Engineer: The target is an Hpt domain-containing protein from Butyrivibrio: MNEEFKNDLINWGVNWEEVKERLVGNEDLVEKFMLKFLKDPSMEQLQSGLESSNAEEAFQGAHALKGVASNLAMEGNGFLADVKEITEILRPGTMDGAMEVYDRIRPKYDELISILKKYAE

The starting design is a 93-residue minibinder: SEVEEVVRGLSEEEKEERRRRLRRLLEYLERLIAEEGGESEGAALQRLGTEAAIAILDEPEKAEKLREALKEKFPDLQDNVDFFFAVLKEFFQ

Here is the predicted structure of the unmutated complex.
């Protein structure tokens, strides 16, 4: 595992001991699965649903993002908590308050993606 | 299943190397439980999943049965069980 990559992820807020445990104690697998997140469509689905006022599509994106972020211990100093919050807002099929939470999620997500892109090359 | 197919493709030497790594991990997980005086549901999934991985090395045809048994035992963590088996596929490769 690239040590700069690991340190950048920890500084962003990945719970390192938890993700390492979930990946069978194998840091090379952690690296592989973190980089695979670049291709995960969940944030794009969340954004698309919100932009089209489609609460069901937005919910499915948020719920999928919650699952992946939870599996990879992407706590992100409130990122995972905000993803959980927007998932519950969208679950009953309304969008009331969803954009405010999305506005907190987006910059944290963009920072994570920037880290992943830096090490994907 | 995909895990079963990967394991069937391993040599006995490759299986033994994976077995050693899984047993070291299991020993570590058990030590954490003893130090903390208990086991969360997530920790239980990791421990039992690691035991299942060792069993699959010996009997790869049991992979799907063990996956479903873990889902039954942890009904609130079914996505985590599926994720664990995706990790096992990569670990055994």

How does it sit?

Analyst: Binder helix 5 lays Phe83, Val87 and Phe91 across a hydrophobic patch formed by the target's Leu23, Leu29, Phe33 and Leu72. Helices 2 and 3 meet target Glu21, Arg22 and the loop residue Val24. All structures and outcomes here are computed predictions, and real binding may differ.

Engineer: Binder Gln46 rests against target Arg22, Asp79 grazes target Asn71, and Leu66 has no steady target contact. Would Gln46→Leu, Leu66→Ala and Asp79→Glu together be an upgrade?

Analyst: No, a large predicted downgrade. The candidate has no reliable placement on the target, and any of the mutations could be responsible.

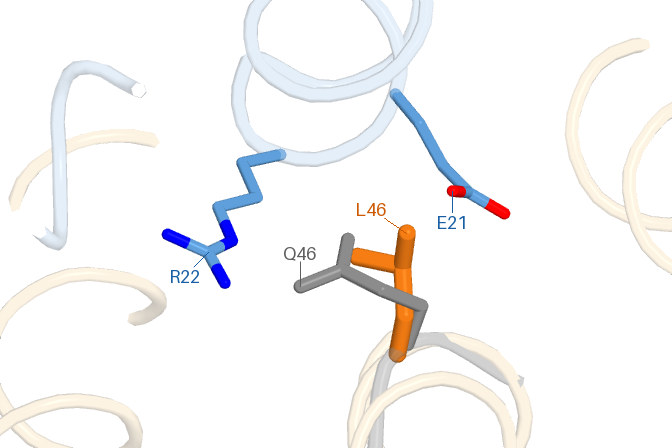
Gln46→Leu is overlaid on the earlier pose near target Glu21 and Arg22, with the old side chain gray, the new orange and the target blue. These views use one predicted model apiece and draw its polar contacts as dashes; the text goes by what most predictions agree on, which may be fewer bonds.

Engineer: What does Gln46→Leu alone, beside target Arg22, do to affinity?

Analyst: It sharply reduces predicted affinity and leaves the docking uncertain. This interface seems to need glutamine's polar amide.

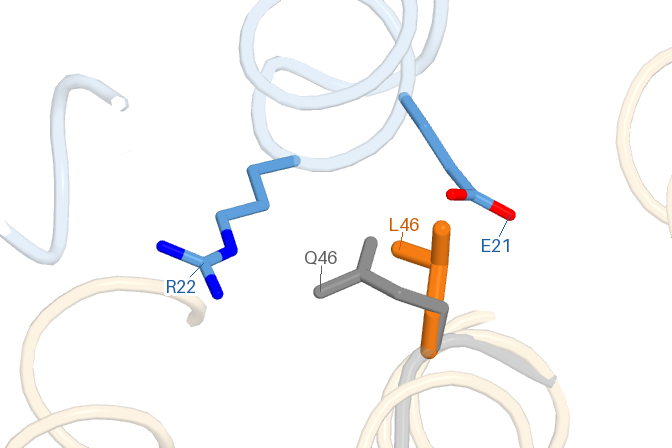
Gln46→Leu is overlaid on the earlier pose beside target Glu21 and Arg22.

Engineer: Binder Phe91 touches target Leu29. Would Phe91→Ile bind better or worse than the running best?

Analyst: Worse, by prediction, with no dependable pose. The shorter, branched isoleucine may not reach as well as the ring.

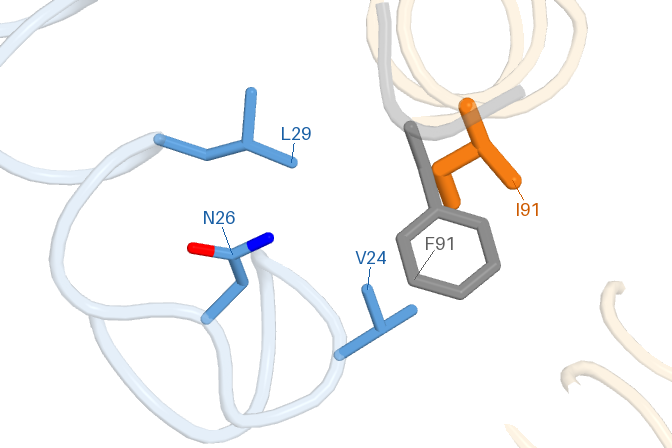
Phe91→Ile appears with target Val24, Asn26 and Leu29.

Engineer: Binder Leu22 grazes target Val24, Leu25 packs against it, and Phe91 meets target Leu29. Might Leu22→Ala, Leu25→Arg and Phe91→Arg bind more poorly?

Analyst: Yes, poorer binding is expected, and the placement is unclear. Putting charges against hydrophobic residues is a possible cause.

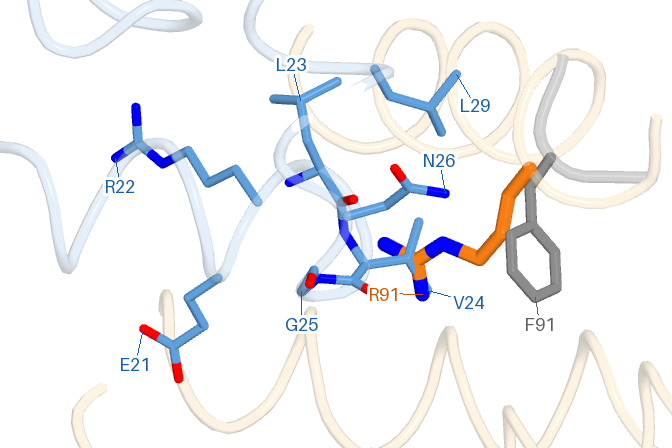
Phe91→Arg is superimposed on the earlier pose near target Val24 and Leu29.

Engineer: Binder Leu25 contacts target Val24, binder Leu29 meets target Glu21, and Phe83 nestles among target Leu23, Phe33, Asn71 and Leu72. Suppose someone swaps in Leu25→Lys, Leu29→Ala and Phe83→His. Is that an upgrade?

Analyst: No, a steep predicted downgrade, without a settled pose. Histidine may suit the greasy patch poorly, though its effect is not isolated.

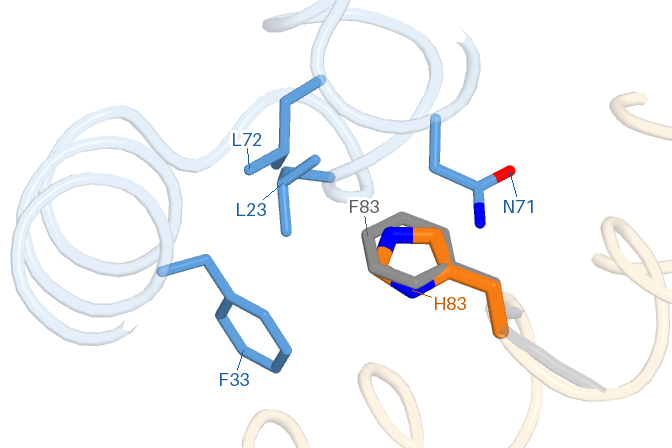
Phe83→His is overlaid on the earlier pose among target Leu23, Phe33, Asn71 and Leu72.

Engineer: Binder Phe83 and Val87 share target Leu23 and Phe33, while Phe91 covers target Leu29. What do Phe83→His, Val87→Asp and Phe91→Tyr do to affinity?

Analyst: They reduce modelled affinity, and no clear binding mode emerges. All add polarity, which is probably costly to bury here.

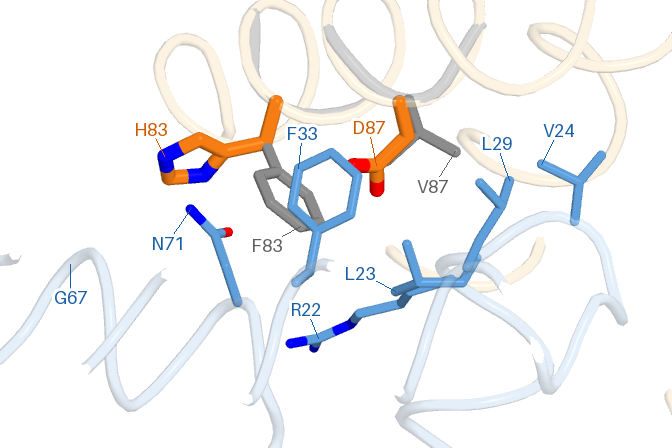
Phe83→His and Val87→Asp are laid onto the earlier pose near target Leu23 and Phe33.

Engineer: Binder Leu22 brushes target Val24, while binder Leu29 and, faintly, Leu32 touch target Glu21. Would Leu22→Ile, Leu29→Lys and Leu32→Met bind better or worse?

Analyst: Far worse in the predictions, so the start remains the running best. Lysine near glutamate looks reasonable, and without a trustworthy pose the contacts offer no explanation.

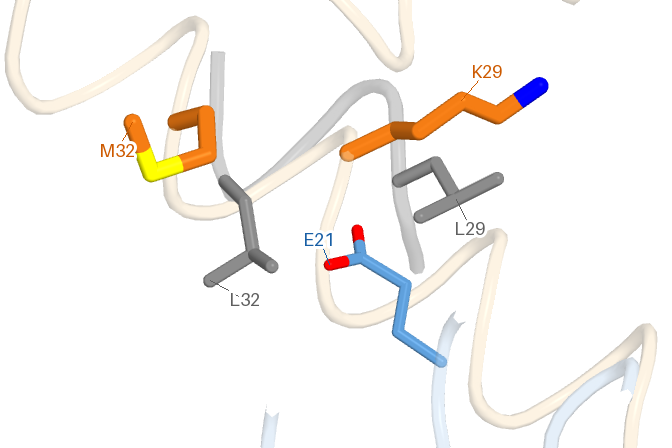
Leu29→Lys and Leu32→Met are overlaid on the earlier pose beside target Glu21.

Engineer: Binder Asn80 hydrogen-bonds to target Asn71. Might Asn80→Arg bind more poorly?

Analyst: No, it is expected to bind far better and becomes the running best. Arg80 hydrogen-bonds to target Ser70 and Asn71 and lies against target Arg22, while binder Gln46 gains a bond to target Glu21's backbone. The longer reach apparently outweighs having like charges close together.

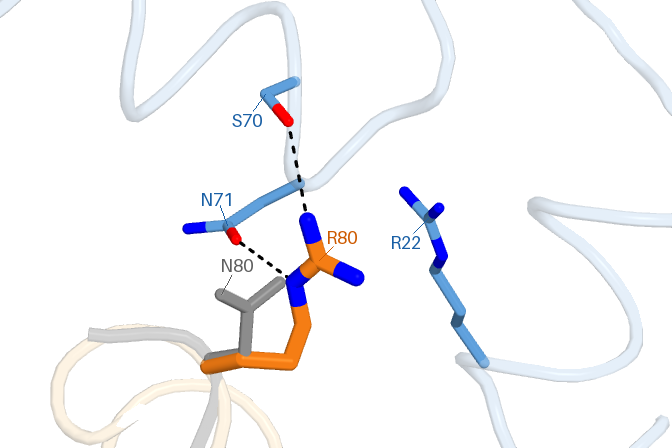
Asn80→Arg appears with target Arg22, Ser70 and Asn71.

Engineer: With Gln46 and Arg80 making those bonds and Phe83 in the hydrophobic patch, would Gln46→Met, Arg80→Glu and Phe83→Tyr be an upgrade?

Analyst: No, a large computed downgrade, with uncertain docking. Lost hydrogen bonds or a buried hydroxyl could outweigh any attraction between glutamate and target Arg22.

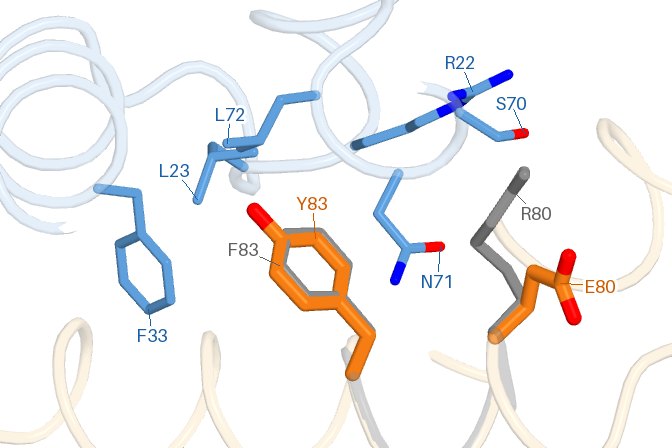
Phe83→Tyr and Arg80→Glu are superimposed on the earlier pose near target Arg22, Phe33 and Asn71.

Engineer: Binder Leu25 leans on target Val24. What does Leu25→His do to affinity?

Analyst: It raises predicted affinity greatly and is carried forward. His25 keeps that contact, packs against target Glu21 and hydrogen-bonds to its backbone, which leucine's side chain cannot do. That probably more than offsets the packing lost between Gln46 and target Glu21, and between Phe91 and target Val24.

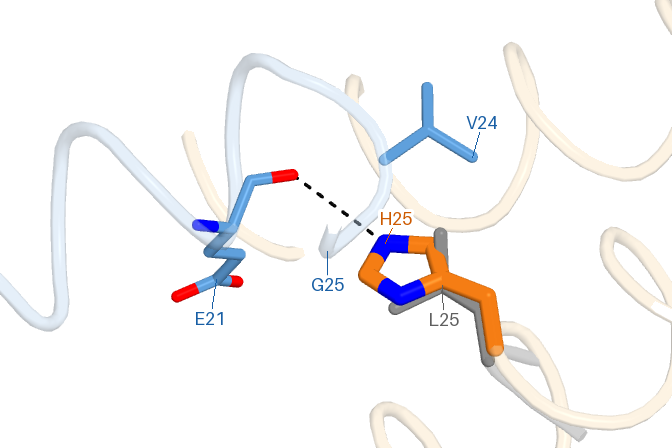
Leu25→His appears with target Glu21, Val24 and Gly25.

Engineer: Binder His25 bonds to target Glu21, which binder Leu29 touches and Leu32 grazes. Would His25→Gln, Leu29→His and Leu32→Lys bind better or worse than the running best?

Analyst: Better, by prediction, and all three are kept. Gln25 loses the backbone bond but still touches target Val24. Target Glu21 now forms a salt bridge with binder Lys32 and a hydrogen bond with Tyr28, and packs against Tyr28, His29 and Gln46. These polar surroundings plausibly suit its charge, though no single mutation can take the credit.

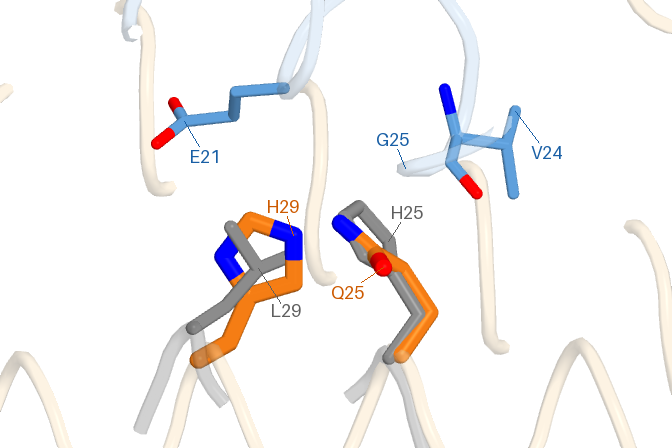
His25→Gln and Leu29→His are shown with target Glu21, Val24 and Gly25.

Engineer: Binder Glu90 forms a salt bridge with the target's Lys32 and touches its Phe33. Might Glu90→Ala bind more poorly?

Analyst: No, similar binding is expected, and the running best stands. Alanine keeps the Phe33 contact, so the salt bridge seems to add little.

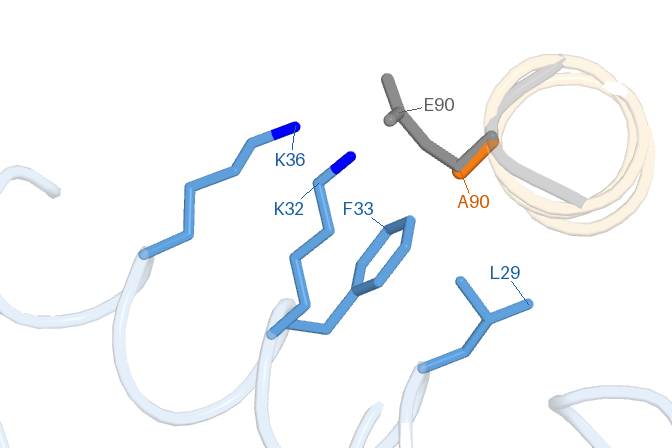
Glu90→Ala appears with target Leu29, Lys32, Phe33 and Lys36.

Engineer: Binder Arg80 engages target Arg22, Ser70 and Asn71. Suppose someone swaps in Arg80→Gln. Is that an upgrade?

Analyst: No, a predicted downgrade. Glutamine only skims target Arg22 and Asn71, and binder Gln46 loses its bonds to the backbone of target Glu21 and Arg22. Arginine's reach may steady that neighboring contact too.

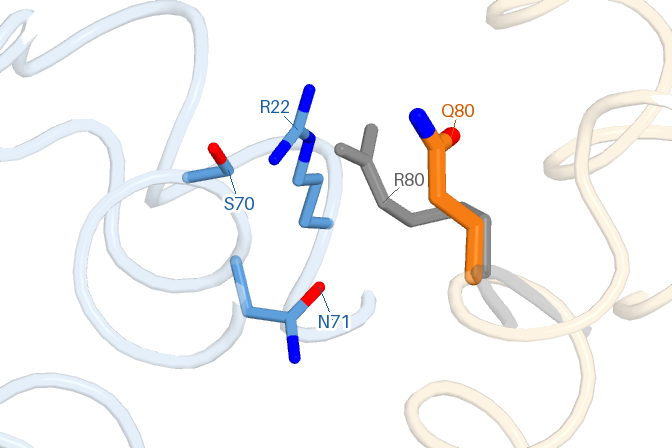
Arg80→Gln is shown with target Arg22, Ser70 and Asn71.

Engineer: In the running best, Gln46 packs against target Glu21 and Arg22 and bonds to their backbone. What does Gln46→Leu do to affinity here?

Analyst: It leaves predicted affinity about the same, and Gln46 stays. Leucine keeps the packing without the bonds, and target Val24 gains contact with binder Phe91 while losing Phe84. The same mutation is very costly in the starting design, so the added contacts elsewhere probably make this position more forgiving.

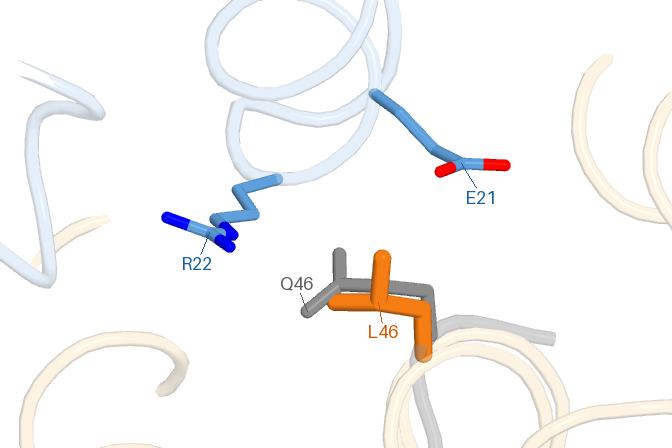
Gln46→Leu appears beside target Glu21 and Arg22.

Engineer: Binder Arg80 still bonds to target Ser70 and Asn71. Would Arg80→Leu bind better or worse?

Analyst: Far worse, as modelled, with no reliable placement. Leucine has neither the reach nor the hydrogen-bonding groups this spot appears to favor.

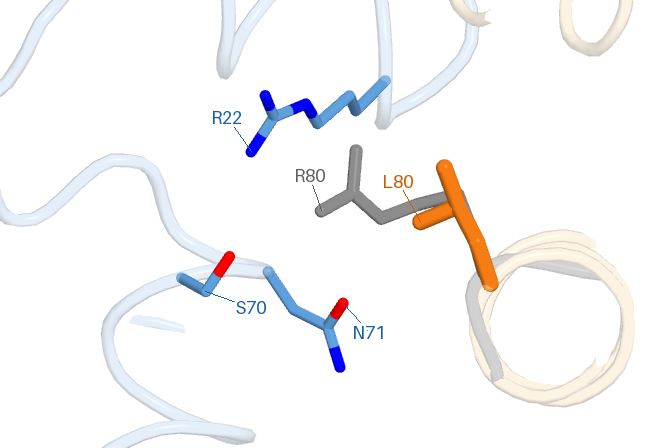
Arg80→Leu is overlaid on the earlier pose near target Arg22, Ser70 and Asn71.

Engineer: Binder Leu22 hardly reaches target Val24. Might Leu22→Phe bind more poorly?

Analyst: Yes, poorer binding is expected. The ring does pack against Val24, so the contacts do not explain the loss.

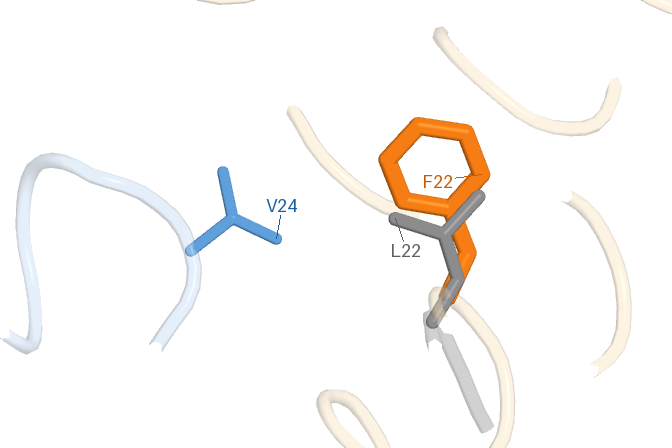
Leu22→Phe is shown beside target Val24.

Engineer: Which candidate ranks highest overall?

Analyst: The one carrying Leu25→Gln, Leu29→His, Leu32→Lys and Asn80→Arg, which has a confidently modelled interface and is predicted to bind far better than the start: SEVEEVVRGLSEEEKEERRRRLRRQLEYHERKIAEEGGESEGAALQRLGTEAAIAILDEPEKAEKLREALKEKFPDLQDRVDFFFAVLKEFFQ

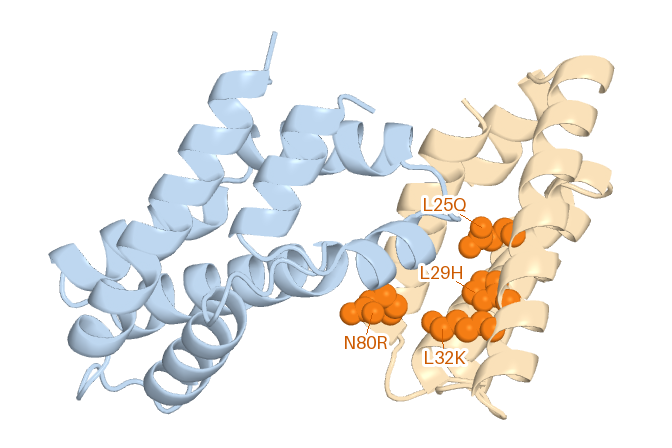
The final complex shows the target in pale blue and the binder in pale orange, with side chains that differ from the start as orange spheres.

Engineer: What does this target want from a binder?

Analyst: The predictions favor a hydrophobic face with polar contacts around it. Binder Phe83, Val87 and Phe91 cover the target's hydrophobic patch, and arginine at 80 reaches target Ser70 and Asn71, outranking asparagine, glutamine and leucine. Around target Glu21 and Val24, they favor binder Gln25, His29 and Lys32 as a set, alongside Tyr28. Gln46 bonds to the target backbone and seems to matter most when the interface is otherwise sparse, while Glu90's charge appears dispensable. The predictions argue against shortening Arg80, replacing Phe91 with isoleucine or enlarging Leu22 to phenylalanine. They also disfavor polar or charged residues at 83, 87 and 91, though that evidence comes only from combined mutations.